Biochemist: The target is the Protein TusC homolog from Haemophilus influenzae.

Its sequence is: MKIAFLFRTSPHGTSISREGLDAILAATAFCEPNDIGIFFIDDGVLNLIDNQQPEIIQQKDFIRTFKLLDLYDVEQRFICTASLQKFKLDNRELILSCEKIDRSLLLEKLNQAGKLFTF

The starting antibody Fv is: VH: EVQLVQSGAEVKKPGSSVKVSCKASGGSFGYSIISWVRQAPGQGLEWMGGIIPLFDIANYAQKFQGRVTITADESTSTAYMELSSLRSEDTAVYYCARHQSFSGSLWIWGQGTLVTVSS VL: NFMLTQPHSVSESPGKTVTISCTRSSGSIGSEFIYWYQQRPGSAPTTVIYRNTDRPSGVPDRFSGSIDSSSNSASLTISGLKTEDEADYYCQSQDRSVRHMVFGGGTKLTVL

Here is the predicted structure of the unmutated complex.
């Protein structure tokens, strides 16, 4: 894994999550899909939950853009189980499928990345 | 409005190198790709390579691999293309262009830099 | 690896319509955005179509882009031809398999 993108903050009230998505899409231009990893921890898990209540049209465009990752074969997507449990979202359907892993394994994978960008 | 301003024309001897600059004015690079495209006299457009400046990730066309180095300085919003071991066939106009192909953004072209290689 | 093939030249009279084709050799034309550039002699290229069909501000609506899946091609259509439209035209796309940008060979438009 050459480059990792870590989402740690809520989509609520900021453009940081959109910047993270734009960064991933830029990376797909010059990186092989298997070299890209996407990670969700802490409040960042909220980025994958539908109906977070900014304007519906803007959220739908954001969700559609995240789904482009499946079309570009970016399959290394991980989400922290403890963070989901903290928000009582452990059984909630995610807008983008992710491998659910514990915090220690997630941090271990991040430590192996060549470059890390945090959002 | 972002504009790309390139360094001035250069005359070089065979075997030397040239470094052309491309500065974004009126904005930053963001997560865009900066590509370098050359055009020999009477010929078409030829992609040489590009960089995502924020990631410091460059990619090169096979023809130029080993002779071209593309770098960027985010603090000055400037990208650079260095071509080594110059030959008379490298006489061309060298363009930089800012784009984000996966997002479908508009390509913005620099004015071009003429590099003449002669003994 | 794919190539984008354009006719070497096309010509047409003022006031008429011309279409410049851009055929992709392998994989689907629709899998990546197609761009069209106009280049007049001695000038940098300028974008006339992006995202297959969109025009930048300042480009007349007589310029249009299209995709044809059945022929695996994109087309630039210029209606109401003017002598100022005489230029070289390039299509361009991205090849994700090698992460390179791909230009067509260019088409010289002559307005007679």
């Amino acid at each position: 894994m050459k480059i990792a993108f870590l989402f740690r903050t809520s989509p609520h009230g900021t453009s940081i999550s959109r910047e993270g998505l734009d960064a991933i899409l830029a990376a797909t231009a010059f990186c092989e899909p298997n070299d890209i990893g996407i990670f969700f921890i802490d409040d960042g898990v909220l980025n994958l939950i539908d109906n977070q209540q900014p304007e519906i049209i803007q959220q739908k465009d954001f969700i559609r853009t995240f789904k482009l990752l499946d079309l570009y074969d970016v399959e290394q997507r991980f989400i922290c189980t403890a963070s989901l449990q903290k928000f009582k979202l452990d059984n909630r359907e995610l807008i983008l499928s992710c491998e659910k892993i514990d915090r220690s394994l997630l941090l271990e994978k991040l430590n192996q990345a060549g470059k890390l960008f945090t959002f | 409005e972002v504009q790309l301003v390139q360094s001035g024309a250069e005359v070089k001897k065979p075997g030397s190198s040239v470094k052309v600059s491309c500065k974004a004015s009126g904005g930053s690079f963001g997560y865009s790709i900066i590509s370098w495209v050359r055009q020999a006299p009477g010929q078409g457009l030829e992609w040489m390579g590009g960089i995502i400046p924020l990631f410091d990730i460059a990619n090169y066309a096979q023809k130029f691999q080993g002779r071209v180095t593309i770098t960027a300085d985010e603090s000055t919003s400037t990208a650079y293309m260095e071509l080594s071991s110059l030959r008379s066939e490298d006489t061309a106009v060298y363009y930089c262009a800012r784009h984000q192909s996966f997002s479908g953004s508009l390509w913005i072209w620099g004015q071009g830099t003429l590099v003449t290689v002669s003994s | 690896n794919f190539m984008l093939t354009q006719p070497h030249s096309v010509s047409e009279s003022p006031g008429k319509t011309v279409t410049i084709s851009c055929t992709r050799s392998s994989g689907s034309i629709g899998s990546e955005f197609i761009y069209w550039y106009q280049q007049r002699p001695g000038s940098a290229p300028t974008t006339v179509i992006y995202r297959n069909t969109d025009r930048p501000s300042g480009v007349p609506d007589r310029f249009s882009g299209s995709i044809d899946s059945s022929s695996n091609s994109a087309s630039l259509t210029i209606s109401g031809l003017k002598t100022e439209d005489e230029a070289d035209y390039y299509c361009q796309s991205q090849d994700r398999s090698v992460r390179h940008m791909v230009f067509g060979g260019g088409t010289k438009l002559t307005v007679l």

Structural biologist: Every structure and outcome here is predicted rather than measured.

Biochemist: Numbering each chain sequentially, with H: for heavy, L: for light and no prefix for the target, what does H:Y31R+H:I57Y do in CDR-H1 and CDR-H2?

Structural biologist: The modelled interface deteriorates sharply. Originally, H:Y31 rests against A23 and F119, and H:I57 against F30. The variant cannot be placed reliably, so its contacts are unknown. Added charge or bulk may suit these nonpolar partners poorly. The starting Fv remains the working design.

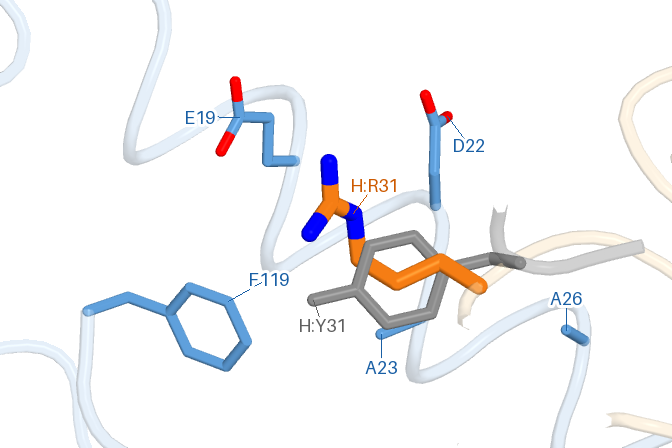
H:Y31R is shown near E19, D22, A23 and F119, with the old side chain gray, the new one orange and target residues blue. In every panel, a dashed line is a polar contact in that particular model; the text counts only contacts that most of the models share.

Biochemist: What about H:F55K+H:D56Q+H:I57D, all in CDR-H2?

Structural biologist: Again there is a large deterioration, with no dependable binding pose. The H:F55 ring normally lies among I3, F5, A23, A27 and F117, while H:D56 grazes K115 and H:I57 meets F30. Putting charges into two hydrophobic sites is plausibly costly, since charged groups resist giving up their water.

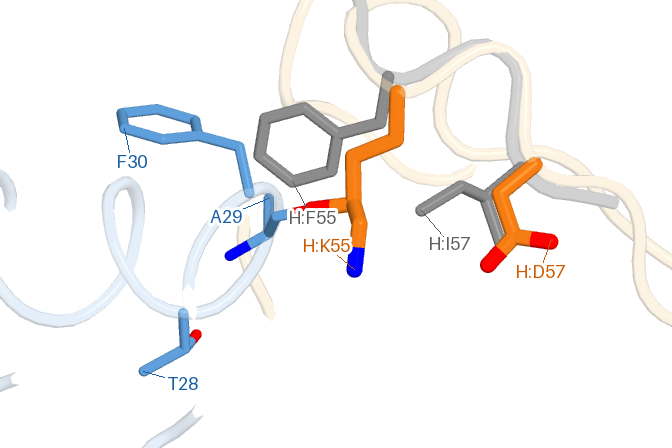
H:F55K+H:I57D is shown with T28, A29 and F30, the old binder laid onto the new pose.

Biochemist: And H:D56L alone?

Structural biologist: The modelled interface probably deteriorates, so aspartate stays. Leucine trades its faint contact with K115 for no lasting partner, and the neighboring backbone hydrogen bond between H:L55's forerunner position, here H:F55, and K115 disappears. H:Y31 gains contacts with E19 and D22, and H:S101 a hydrogen bond to the L25 backbone, but these seem not to compensate. An acid may be the better neighbor for that lysine.

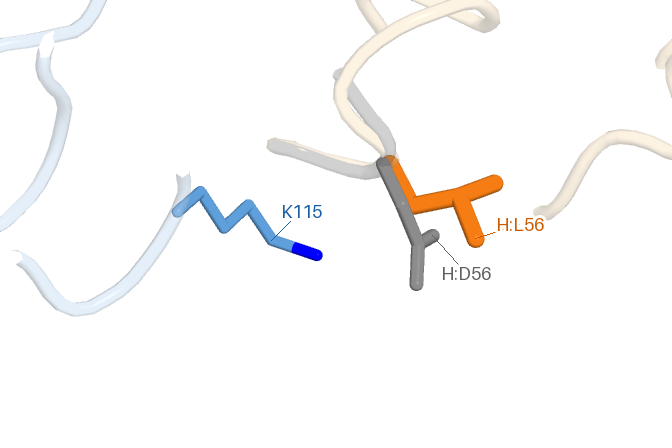
H:D56L is shown beside the target's K115.

Biochemist: How does H:F55L+L:E32D fare, pairing CDR-H2 with CDR-L1?

Structural biologist: It improves the modelled interface and becomes the working design. Leucine gives up I3 and A23 but retains F5, A27, F117 and the backbone hydrogen bond to K115, so a smaller hydrophobe appears sufficient. Neither acid at L:32 has a steady partner here. Elsewhere, H:Y31 reaches D22, and H:F102 gains A26 and a backbone hydrogen bond to Y72. The two replacements' contributions cannot be separated.

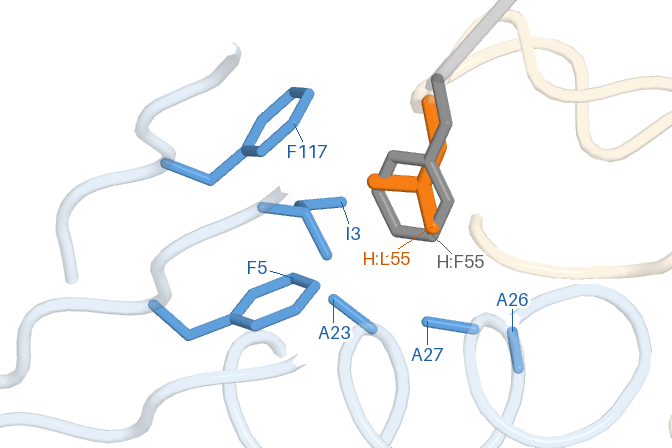
H:F55L is shown among I3, F5, A23, A27 and F117.

Biochemist: What happens with H:S101Y in CDR-H3?

Structural biologist: The modelled interface improves, and the tyrosine is carried forward. Serine has no consistent partner, whereas the larger ring reaches L25. Its neighbor H:F102 shifts, leaving L25, A26 and Y72 while gaining R18 and a backbone hydrogen bond to D22, and H:I33 picks up A26. The benefit may come both from covering a nonpolar side chain and from rearranging the loop's contacts.

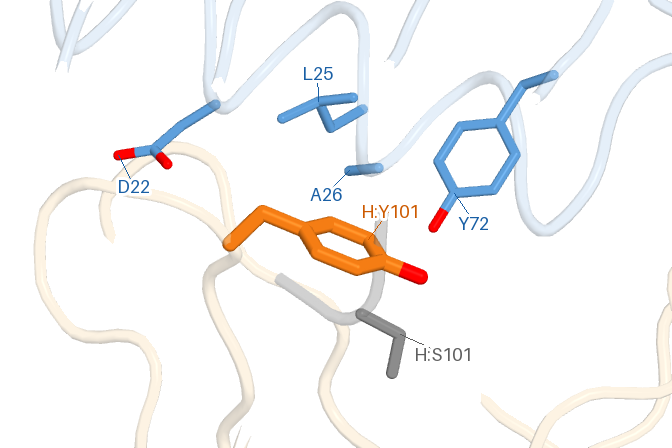
H:S101Y is shown with D22, L25, A26 and Y72, the old binder superimposed on the new pose.

Biochemist: What of H:L55F+H:Y101S+H:F102R, across CDR-H2 and CDR-H3?

Structural biologist: That brings a severe deterioration. H:F55 regains I3 and A23 but lacks the K115 bond, and H:S101 lets go of L25. H:F102 lies against R18, L21, D61, F62 and T65 in the working design, while arginine goes instead to T28, A29 and Y72. Losing both CDR-H3 rings may outweigh the new hydrogen bonds, including arginine's to T28.

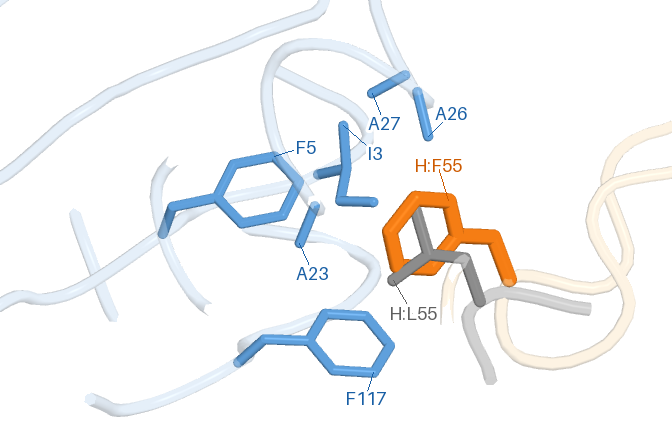
H:L55F is shown with I3, F5, A23, A27 and F117.

Biochemist: And H:Y101S+L:D32E+L:Q94Y, which brings in CDR-L3?

Structural biologist: Here the modelled interface deteriorates. Serine loses L25 and merely brushes A29. In the working design, L:D32 now touches Y72 and hydrogen-bonds to it, which the longer glutamate fails to do. L:Y94 preserves glutamine's contact with A29 and the bond to its backbone, so the other two replacements look the likelier causes.

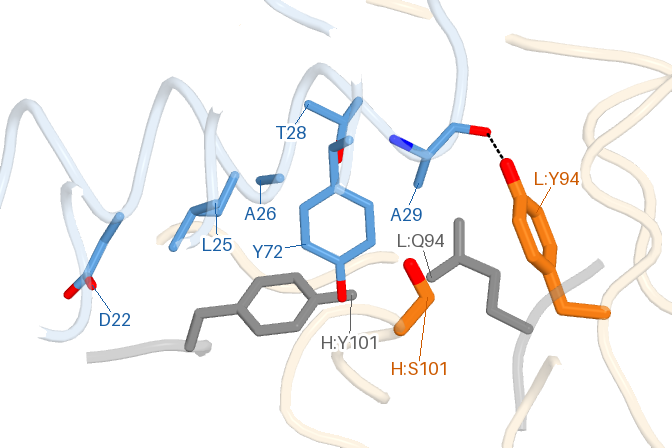
L:Q94Y+H:Y101S is shown with L25, T28, A29 and Y72.

Biochemist: How about H:Y31A+H:Q100L+L:Q94F, in CDR-H1, CDR-H3 and CDR-L3?

Structural biologist: The result is a deterioration, so none is kept. Alanine retains E19 and A23 but loses D22 and F119. H:L100 presses more closely on D22, though it offers that acid no polar partner, and L:F94 touches A29 without glutamine's hydrogen bond. H:I33 and H:W47 also leave F30, and H:L55 loses its K115 bond, so the cost may be widely spread.

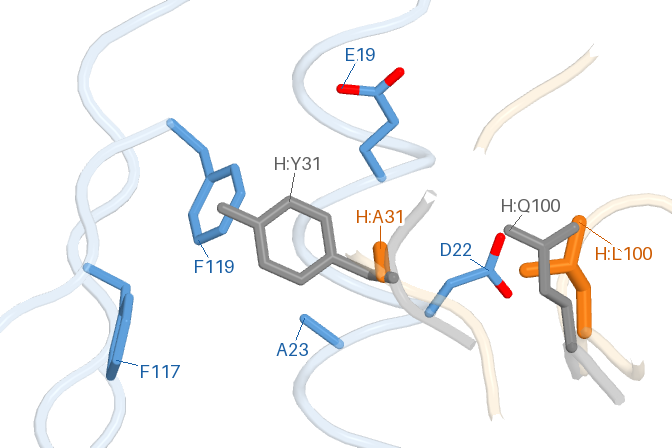
H:Y31A+H:Q100L is shown with E19, D22, A23 and F119.

Biochemist: What does H:A58K+H:F102R+L:R51G do, in CDR-H2, CDR-H3 and CDR-L2?

Structural biologist: The modelled interface is essentially unchanged, and the working design stands. This time H:R102 forms a salt bridge with D22, but it sits near the positive R18 and gives up much of the ring's packing. H:S103 trades hydrogen bonds to D22 for bonds to D61 and R64. Either residue at H:58 only grazes F30, and glycine removes a faint L:R51 contact with T65. Gains and losses may cancel.

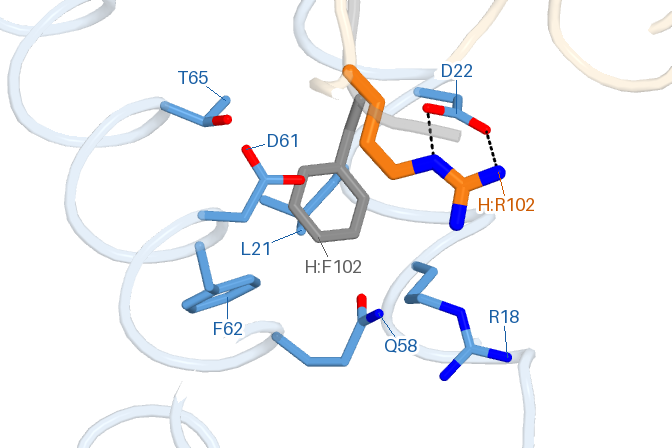
H:F102R is shown among R18, L21, D22, D61, F62 and T65.

Biochemist: And H:Y31S+H:L106K+L:Q94L, in CDR-H1, CDR-H3 and CDR-L3?

Structural biologist: A slight improvement makes this the working design. Of the tyrosine's partners, serine keeps only A23. L:L94 still meets A29 but loses the hydrogen bond, and neither side chain at H:106 engages the target steadily. L:R99 also packs less against E32. Since these are mostly losses, the contacts do not explain the gain.

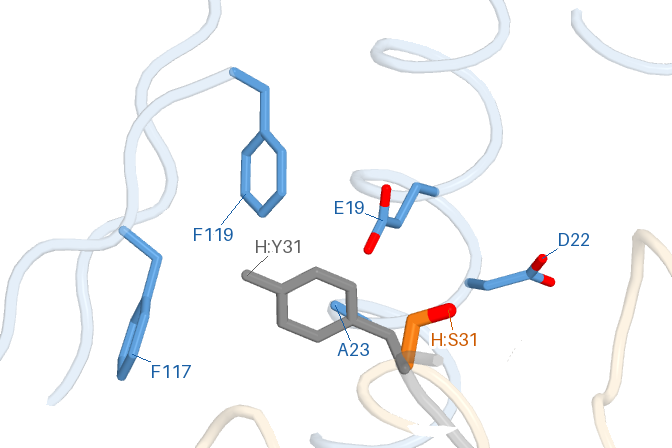
H:Y31S is shown with E19, D22, A23 and F119.

Biochemist: What comes of H:G50I+H:L54W+H:Q100H, in CDR-H2 and CDR-H3?

Structural biologist: The modelled interface deteriorates greatly. Isoleucine meets F30 more fully than glycine does, and tryptophan keeps F117 while exchanging F119 for F5, A23 and A26. However, H:S31 loses A23, H:I33 loses A26 and F30, and histidine scarcely reaches glutamine's partner D22. The added bulk may gain its contacts by displacing CDR-H1.

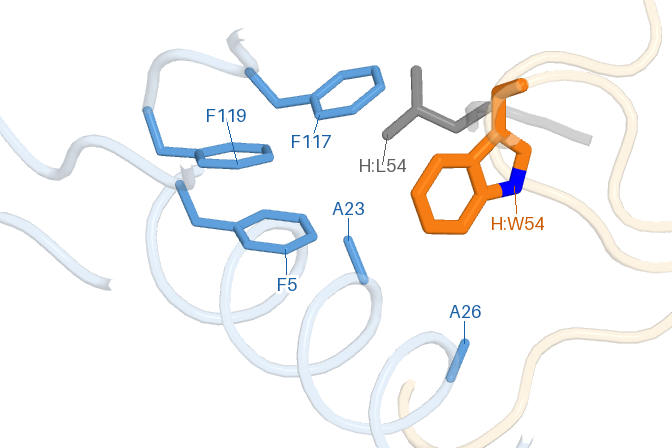
H:L54W is shown with F5, A23, A26, F117 and F119.

Biochemist: How does H:I57M+L:F33I compare, in CDR-H2 and CDR-L1?

Structural biologist: There is a slight deterioration. Methionine covers F30 and C31 as isoleucine does, but L:I33 loses the phenylalanine's contact with L68. Next door, L:D32 releases Y72, although H:Y101 picks it up. That suggests a light-chain cost, with the ring reaching a surface that isoleucine cannot, though neither replacement is seen alone.

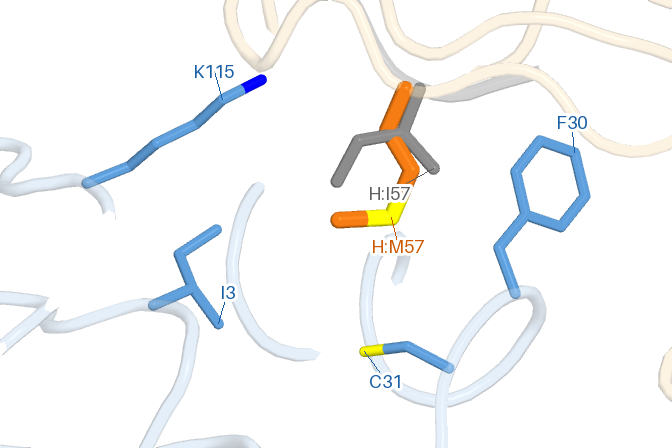
H:I57M is shown with I3, F30, C31 and K115.

Biochemist: What about H:I52V+H:A58T+L:L94Q, in CDR-H2 and CDR-L3?

Structural biologist: The modelled interface holds about level, so nothing is adopted. Valine keeps A26 and F30, threonine skims F30 as alanine does, and glutamine keeps A29. L:R96 swaps its hydrogen bonding from T28 to the L71 backbone. Each replaced position retains its partners, which fits the lack of change.

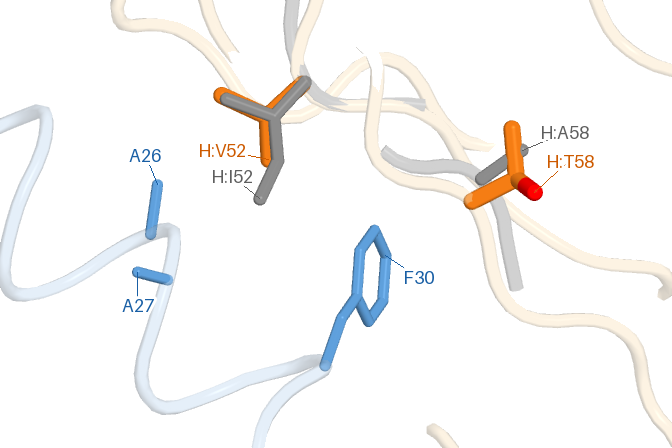
H:I52V+H:A58T is shown with A26, A27 and F30.

Biochemist: And H:A58T+L:I34V+L:L94F, which includes a CDR-L1 position?

Structural biologist: Again there is little difference, and the working design stays. H:58 remains at the fringe of F30, L:34 has no stable contact either way, and phenylalanine takes over A29. H:F102 gains L25 and T28, while H:Y101 leaves L25 and both H:I33 and H:W47 leave F30. L:94 appears to tolerate quite different side chains.

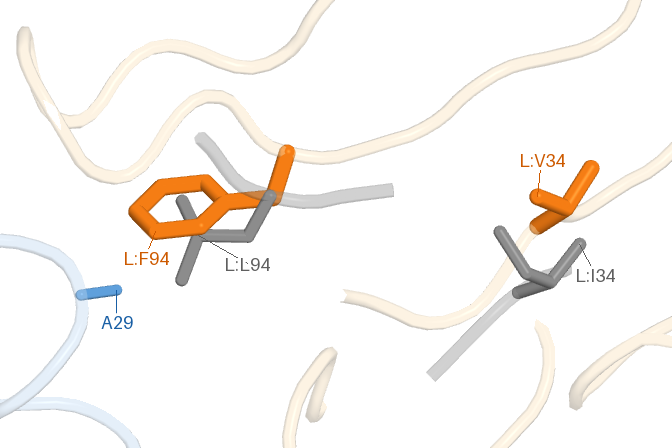
L:L94F+L:I34V is shown with the target's A29.

Biochemist: What is the effect of H:S31H+H:I57V+L:D32F, in CDR-H1, CDR-H2 and CDR-L1?

Structural biologist: The modelled interface deteriorates steeply. Histidine adds E19 and F119 to serine's A23, and valine keeps F30 and C31. L:F32 still touches Y72, but its side chain cannot make aspartate's hydrogen bond. H:W47 also loses F30, H:L55 loses F5, and H:F102 shifts from R18 to L25 and L68. These losses may contribute, but they do not clearly explain so large a drop.

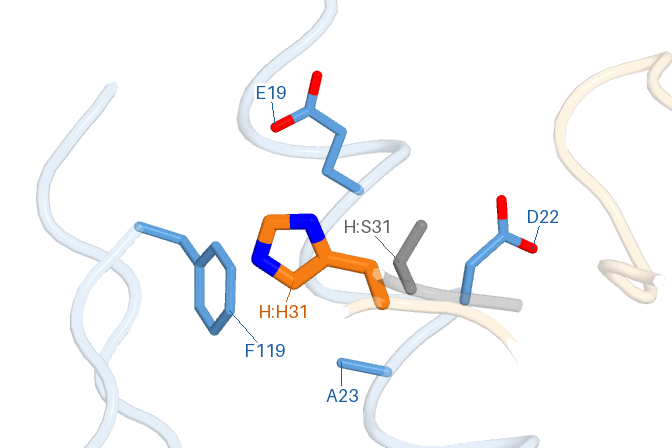
H:S31H is shown with E19, D22, A23 and F119.

Biochemist: How does L:R99V in CDR-L3 fare?

Structural biologist: On its own, it makes the modelled interface deteriorate. Arginine lies along A29, F30 and C31, hydrogen-bonds to the backbones of T28 and C31, and forms a salt bridge with E32. Valine retains only the nonpolar contacts with A29 and F30, and H:L55 also loses A27 and its K115 bond. Arginine's reach and charged tip both seem useful, and it stays.

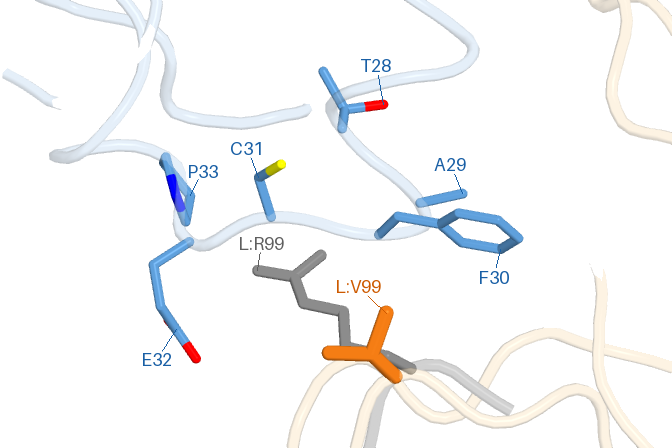
L:R99V is shown with T28, A29, F30, C31 and E32.

Biochemist: And H:S31G+H:I52V+L:D32E, in CDR-H1, CDR-H2 and CDR-L1?

Structural biologist: The modelled interface deteriorates with this combination. Glycine turns serine's contact with A23 into glancing approaches to that helix, and glutamate hardly reaches Y72, losing aspartate's hydrogen bond. Valine keeps A26 and F30, though H:W47 leaves F30. Because H:I52V also appears in a neutral variant, the other replacements are the stronger suspects.

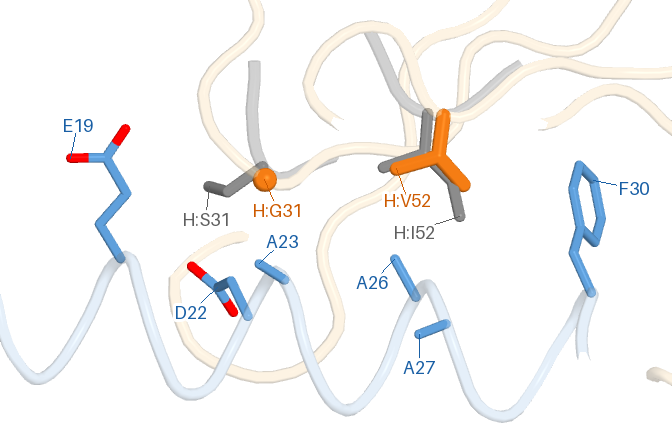
H:S31G+H:I52V is shown with E19, D22, A23, A26 and F30.

Biochemist: Which design ranks best overall?

Structural biologist: The one carrying H:Y31S+H:F55L+H:S101Y+H:L106K+L:E32D+L:Q94L. Its modelled interface is greatly improved over the start and is predicted with confidence.

Its sequence is: VH: EVQLVQSGAEVKKPGSSVKVSCKASGGSFGSSIISWVRQAPGQGLEWMGGIIPLLDIANYAQKFQGRVTITADESTSTAYMELSSLRSEDTAVYYCARHQYFSGSKWIWGQGTLVTVSS VL: NFMLTQPHSVSESPGKTVTISCTRSSGSIGSDFIYWYQQRPGSAPTTVIYRNTDRPSGVPDRFSGSIDSSSNSASLTISGLKTEDEADYYCQSLDRSVRHMVFGGGTKLTVL

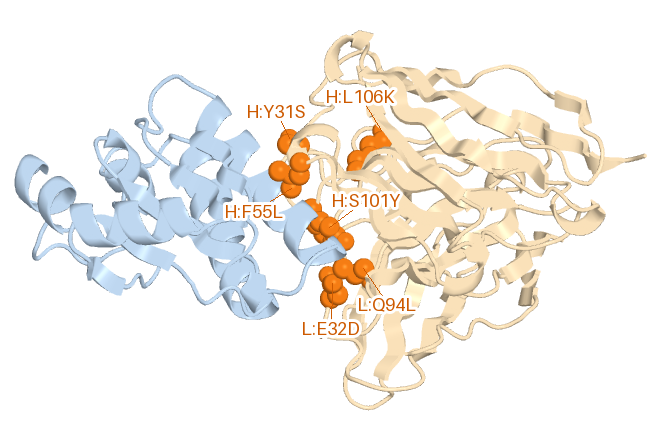
The whole final complex is shown with the target pale blue, the binder pale orange and side chains that differ from the start as orange spheres.

Biochemist: So what does this target want from a binder?

Structural biologist: The predictions favor a hydrophobic center built from medium-sized side chains. H:L54 and H:L55 cover the strand residues F5, F117 and F119, while H:I33, H:I52 and H:I57 join H:N59 and the framework's H:W47 around F30. In CDR-H3 they favor tyrosine at H:101 against L25, the only improvement traced to a single replacement. Beside it, the H:F102 ring meets R18, D61, F62 and T65, and H:S103 hydrogen-bonds to D22.

On the light chain, they favor arginine at L:99 for E32 and the nearby backbone, with L:R96 also engaging T28. A short acid at L:32 for Y72 and a ring at L:33 for L68 look preferable, though that evidence comes from combined replacements. H:58 and L:94 seem permissive.

The predictions disfavor combinations that put charges at H:55 and H:57, enlarge H:50 and H:54, or remove both CDR-H3 rings. A new contact seems worth little if making it disturbs the ones around it.